Client: The target is arsenate reductase from Corynebacterium: MGSTVTIYHNADCSKSRAALAYLAEHAPDREVIVVNYLDTPPSKSKLAELIRRGGMGAHDLIRTGEAWYRKLALDETMSDDDLCAAMAQHPILIQRPIIETDSGVVIARPITKIAEVL

The starting minibinder is: MPPSLYRIYLILEDGRRVYLPGFRFESRSPERAVRDARETVAAIAPVLARRGLPVRDAGAELE

In silico complex, binder last:
């Protein structure tokens, strides 16, 4: 009955580590696929899929405090396509942790949002 | 090149080697998969210990 849970993870991020612990504790019967998105960046098309399934815009997925946000002069008026391209090329821009299941997509901030897609 | 799926194995404190049920990594290299497996196991080690799996070490192998 349990489907796959994919987590887009950064081990240096405390919320991302907490999301792993949450899944281990509260979803022990699920198959969890861990993606280190800095090493294995999602494609532009995957990012577009994630924002669509999460009911968000691409700018909602961007860490606006990152240096690359300023360097590329990104802002909230840019198209989702351009913003997803920027995130695919500069994955440090991607907000984390992202939880993807067959039920939907959330950014696990707070961590309890994971329950919404289990 | 496309990433592969890796299984995580645990080395328990008593020396047993077991697979971590339910977890997989997508990784482009065995070295990164081992690093990522160790980091993941470290993050969940308290949960594992509560379930009778006190971990000494961890690794990864191609699925």
């Amino acid at each position: 009955m349990g489907s796959t849970v994919t987590i887009y993870h950064n081990a240096d991020c405390s919320k991302s580590r907490a999301a792993l612990a949450y899944l281990a504790e509260h979803a022990p019967d699920r198959e969890v696929i861990v993606v280190n998105y800095l090493d294995t960046p999602p494609s532009k098309s995957k990012l577009a899929e994630l924002i669509r399934r999460g009911g968000m815009g691409a700018h909602d997925l961007i860490r606006t405090g990152e240096a690359w946000y300023r360097k590329l002069a990104l802002d909230e008026t840019m198209s989702d396509d351009d913003l997803c391209a920027a995130m695919a090329q500069h994955p440090i821009l991607i907000q984390r942790p992202i939880i993807e299941t067959d039920s939907g997509v959330v950014i696990a901030r707070p961590i309890t949002k994971i329950a919404e897609v289990l | 090149m496309p990433p592969s799926l890796y299984r995580i194995y645990l080395i328990l404190e008593d020396g047993r080697r077991v697979y971590l049920p339910g977890f997989r990594f997508e990784s482009r290299s065995p070295e990164r998969a081992v690093r990522d497996a160790r980091e993941t196991v470290a993050a969940i080690a308290p949960v594992l210990a509560r379930r009778g799996l006190p971990v000494r070490d961890a690794g990864a192998e191609l699925e």

Consultant: However plausible they seem, all structures and binding effects here are predictions, not measurements.

Client: What does the first trial, F23S, do to the binder?

Consultant: Computed binding goes down sharply. Phe23, on the binder's third strand, rests against target Ala24, Val32 and Val34. With serine, the binder cannot be placed reliably, probably because a small polar group cannot cover that nonpolar patch.

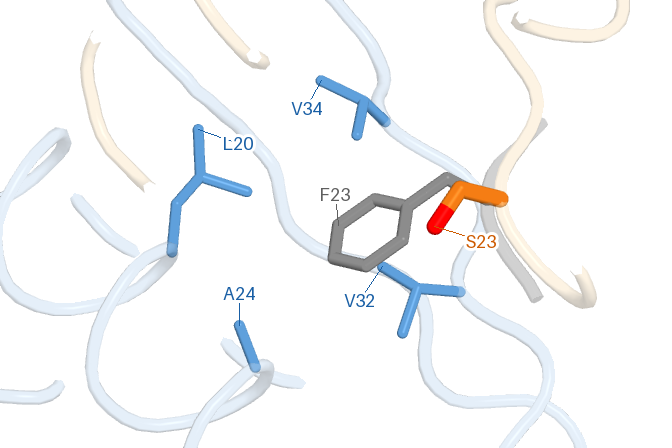
F23S near target Leu20, Ala24, Val32 and Val34, with the old side chain gray, the new one orange and target residues blue. Only one of the repeated predictions is pictured each time, with dashes for its possible hydrogen bonds; only those that persist from model to model count as bonds in the text.

Client: What about R51K, in the binder's helix?

Consultant: Computed binding holds steady. Arg51 hydrogen-bonds to the backbone of target Ala24 and Glu25, while lysine only grazes Ala24, so those bonds seem dispensable. The starting design remains the current lead.

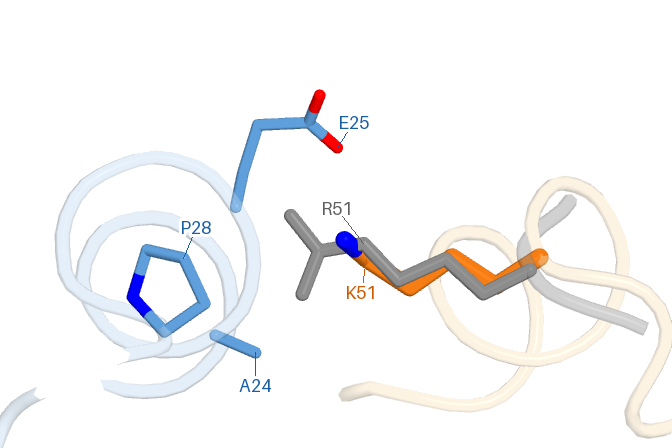
R51K beside target Ala24, Glu25 and Pro28.

Client: And L62P, on the fourth strand?

Consultant: It is predicted to leave binding about the same. Proline often disrupts strands, but neither residue has a lasting contact with the target.

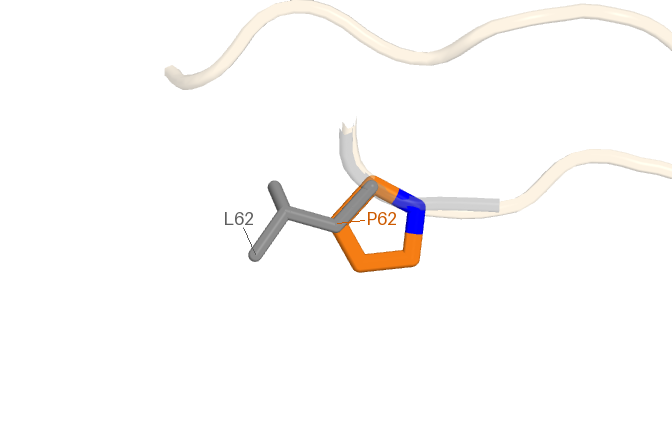
L62P, with no target residue close enough to draw.

Client: How does I44Q fare in the helix?

Consultant: It is predicted to destabilize the complex severely. Ile44 lies against target Leu20 and Ala24, whereas glutamine hydrogen-bonds to the backbone of target Arg17. Binder Phe23 and Asp36 gain some packing, but Glu39, Thr40 and Val47 lose their contacts with target Ala11, Leu20 and Ala24, respectively. A polar group here seems to unseat the helix.

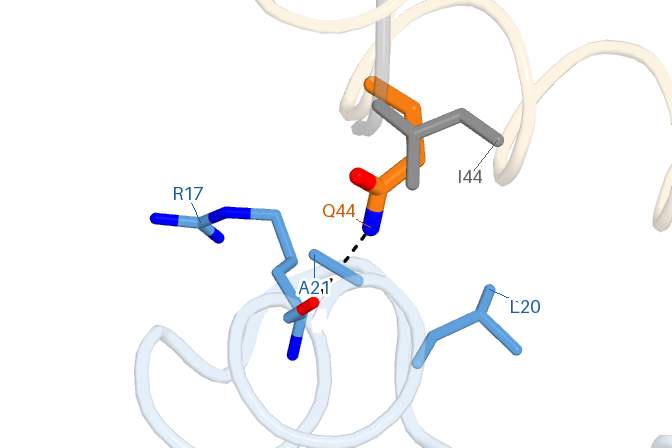
I44Q near target Arg17, Leu20 and Ala21, with the old binder laid onto the new pose.

Client: And V47H, a turn farther along?

Consultant: Computed binding goes down. Histidine keeps valine's contacts with target Ala24 and Glu25 and adds a hydrogen bond to the Ala24 backbone, while binder Arg51 loses its bonds there. Since R51K gave those up harmlessly, the ring's bulk or polarity may be the real cost.

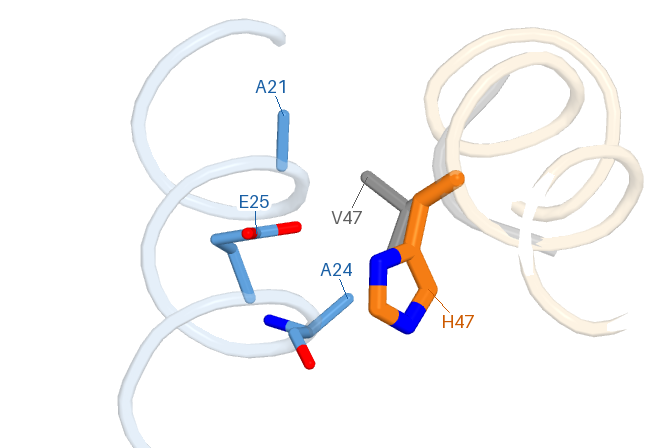
V47H beside target Ala21, Ala24 and Glu25.

Client: What happens with E26D, on the third strand?

Consultant: This change is predicted to diminish binding. Aspartate keeps the backbone hydrogen bond to target Val34 and the contact with Val35, but no longer touches Ile33. The charge is the same, so shorter reach is a likely cause.

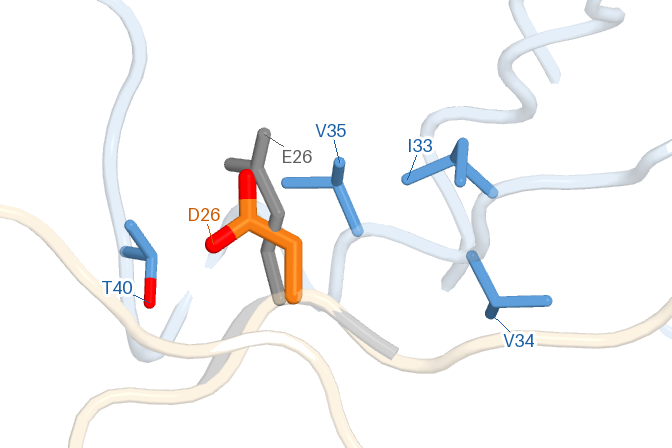
E26D with target Ile33, Val34, Val35 and Thr40.

Client: And R24V, on that same strand?

Consultant: It is predicted to destabilize the complex. The backbone bonds to target Val32 and Val34 survive, and valine adds a contact with Ile33. However, binder Glu63 now sits near target Glu31. Removing a positive charge near these two acids may cost more than the packing gains.

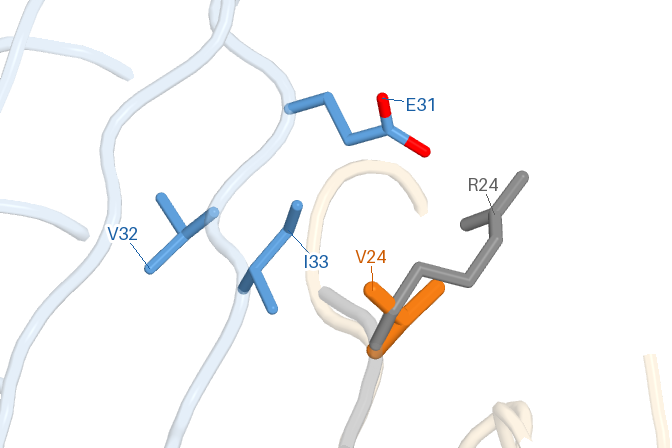
R24V with target Glu31, Val32 and Ile33.

Client: Does L62V make a difference?

Consultant: Computed binding hardly moves. Like leucine and proline, valine makes no persistent target contact from this fourth-strand position.

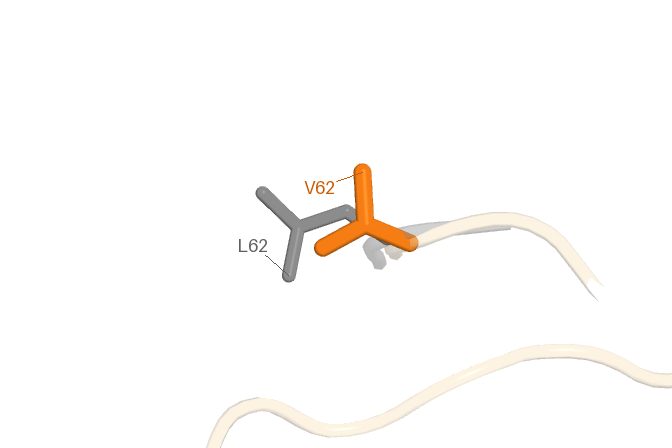
L62V, with no target residue within drawing range.

Client: What does F23W do?

Consultant: It is predicted to boost binding greatly, and this design becomes the current lead. Tryptophan keeps phenylalanine's contacts with target Ala24, Val32 and Val34 and also reaches target Leu20 and Leu23. The larger ring probably fills the nonpolar space between the target's helix and strand more completely.

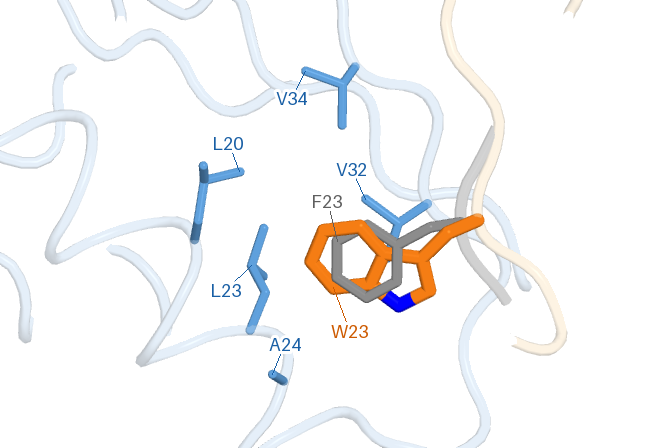
F23W among target Leu20, Leu23, Ala24, Val32 and Val34.

Client: With Trp23 in place, how about E26Q?

Consultant: Computed binding stays level, so Glu26 is kept. In this background, both residues bond to the backbone of target Val34 and touch Val35. Taken with E26D, this suggests that length matters more than charge here.

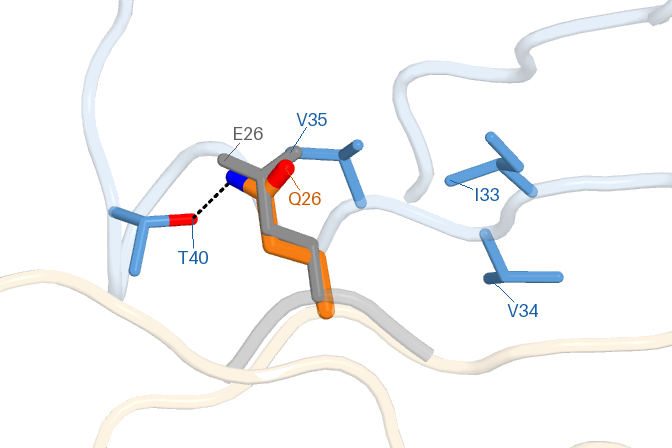
E26Q with target Ile33, Val34, Val35 and Thr40.

Client: And M1L, in the binder's opening loop?

Consultant: No real shift in binding is predicted. Neither methionine nor leucine settles against the target.

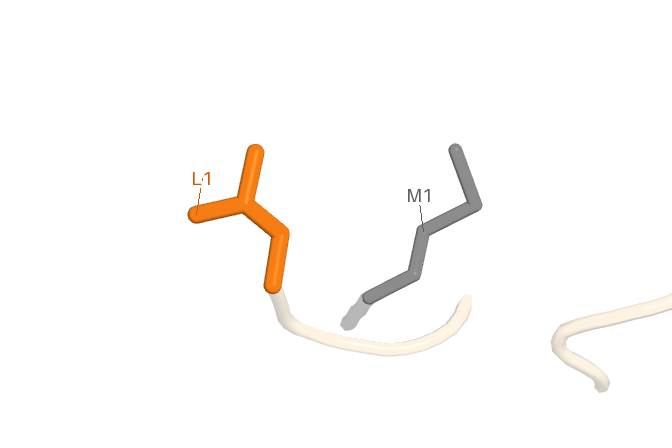
M1L, with no target residue near enough to show.

Client: What comes of W23I?

Consultant: Computed binding goes down steeply. Isoleucine only brushes target Val32 and Val34 and loses Leu20, Leu23 and Ala24 on the target's helix. Being hydrophobic is apparently not enough: the results for serine, isoleucine, phenylalanine and tryptophan all point to a need for a broad ring.

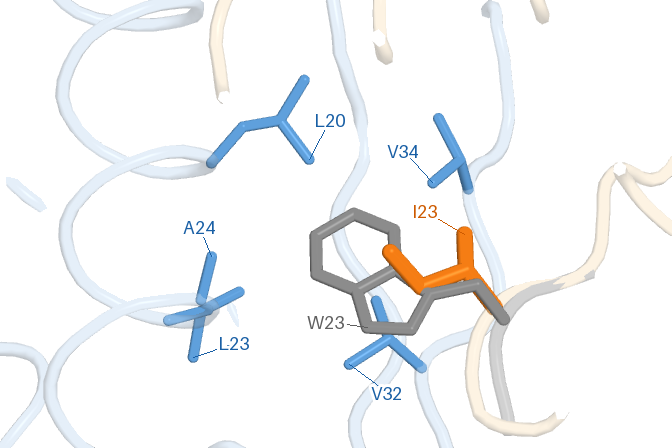
W23I among target Leu20, Leu23, Ala24, Val32 and Val34.

Client: Back on the binder's helix, what about T40V?

Consultant: The complex is predicted to be about as stable as the current lead. Threonine and valine have similar shapes and both touch target Leu20, so the hydroxyl seems unimportant.

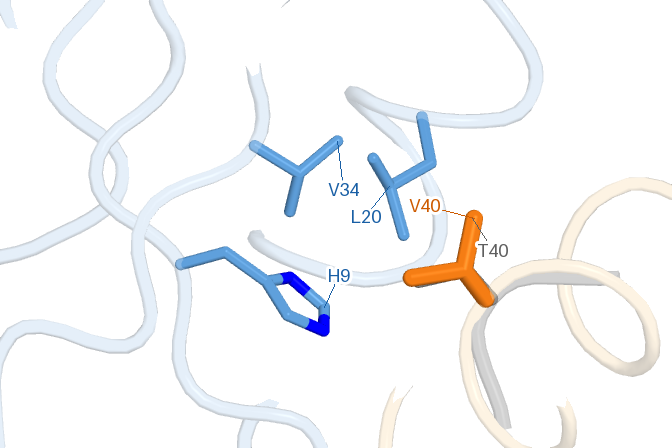
T40V near target His9, Leu20 and Val34.

Client: And E39D, next door?

Consultant: Computed binding is essentially unchanged. Either acid touches target Ala11. Binder Asp36 picks up a hydrogen bond to target Asn36, without evident benefit.

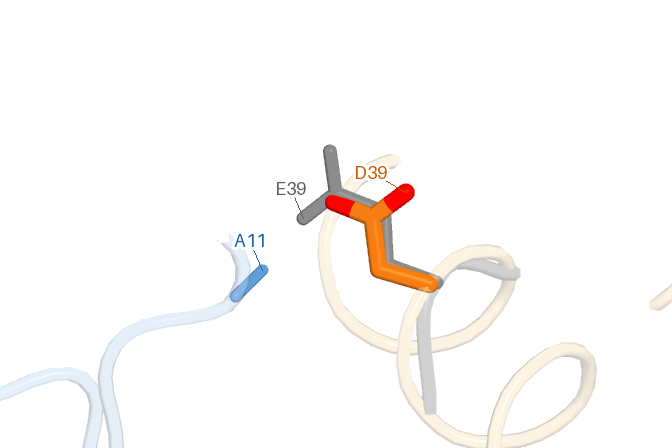
E39D beside target Ala11.

Client: How does D36V turn out, in the same helix?

Consultant: It is predicted to neither boost nor diminish binding. Valine removes a negative charge near target Asp39 and leans on target Asn36. Meanwhile, binder Arg32 loses its contact with Asp39, Arg35 loses its salt bridge to it, and Glu26 leaves target Val35. Gains and losses may cancel.

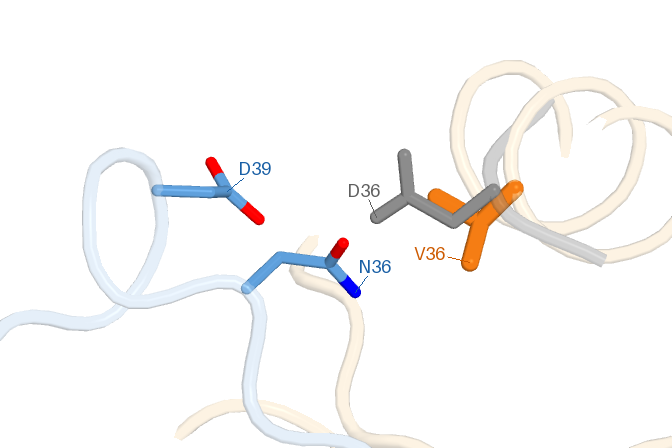
D36V with target Asn36 and Asp39.

Client: What about L5W, on the first strand?

Consultant: Computed binding stays about where it was. Tryptophan lies against target Ile33, which leucine only skims. Binder Arg24 gains a salt bridge to target Glu31, and Asp36 a hydrogen bond to target Asn36. In what looks like an even trade, binder Pro3 leaves target Thr40, and Glu26 loses its hold on target Val34 and Val35.

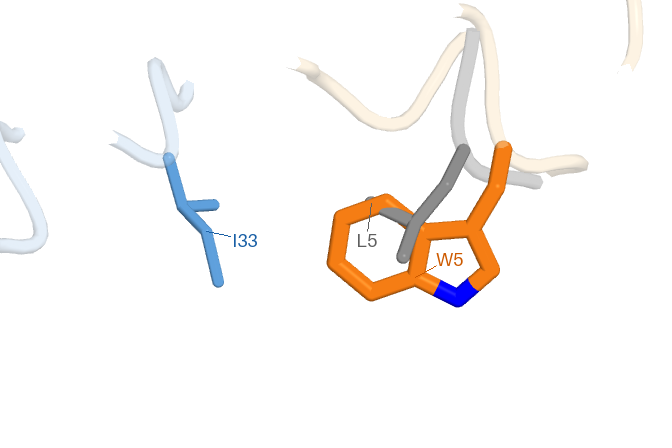
L5W beside target Ile33.

Client: And V34R, in the binder's helix?

Consultant: The predicted effect is negligible. Neither side chain engages the target consistently, and the current lead still carries only F23W.

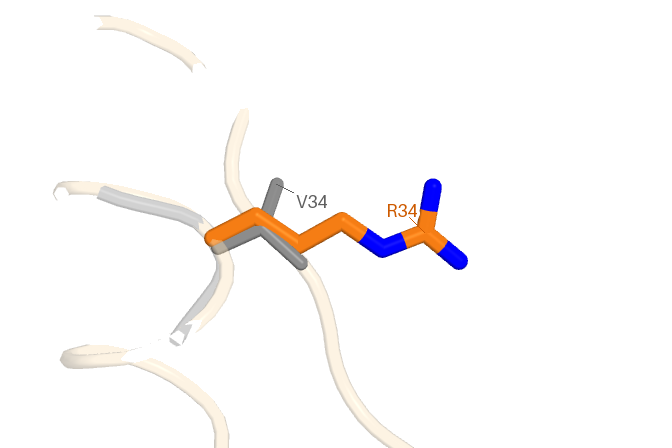
Binder change V34R, with no target residue close enough to appear.

Client: What does F25I do, on the third strand?

Consultant: It is predicted to stabilize the complex, and joins F23W in the current lead. Both residues touch target Val34, so the contacts do not explain the gain. Isoleucine's general preference for strands might contribute.

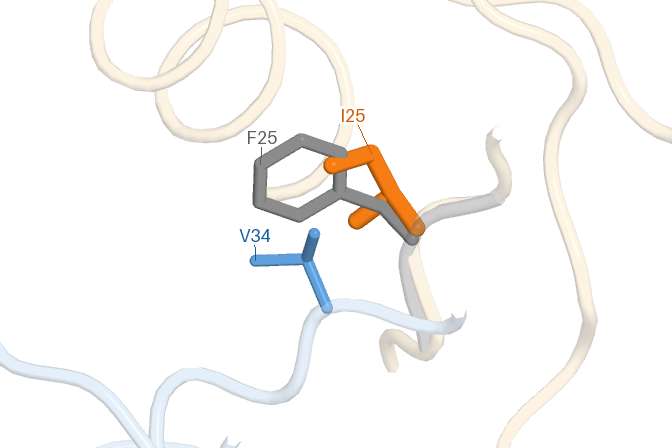
F25I beside target Val34.

Client: Which design comes out best overall?

Consultant: F23W/F25I, with a confidently modelled interface and computed binding far above the start: MPPSLYRIYLILEDGRRVYLPGWRIESRSPERAVRDARETVAAIAPVLARRGLPVRDAGAELE

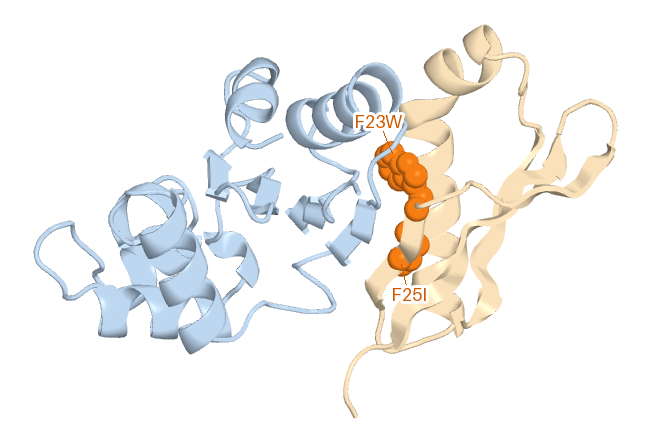
The whole final complex, with the target pale blue, the binder pale orange and the F23W/F25I side chains as orange spheres.

Client: So what does this target want from a binder?

Consultant: The predictions favor a paired strand with a helix packed alongside. Binder Gly22, Arg24 and Glu26 make backbone hydrogen bonds to target Val32 and Val34. Position 23 anchors the interface with a large aromatic ring, preferably tryptophan, spanning the target's helix and strand. Isoleucine is favored over phenylalanine at 25, arginine over valine at 24, and 26 suits the length of glutamate or glutamine.

On the binder's helix, the predictions favor nonpolar Ile44 against target Leu20 and Ala24, and compact Val47 against Ala24 and Glu25. Binder positions 36, 39, 40 and 51 tolerate the changes tried. The things to avoid are small or nonaromatic residues at 23, polar replacements at 44 or 47, and shortening the side chain at 24 or 26, even when the change brings a new contact.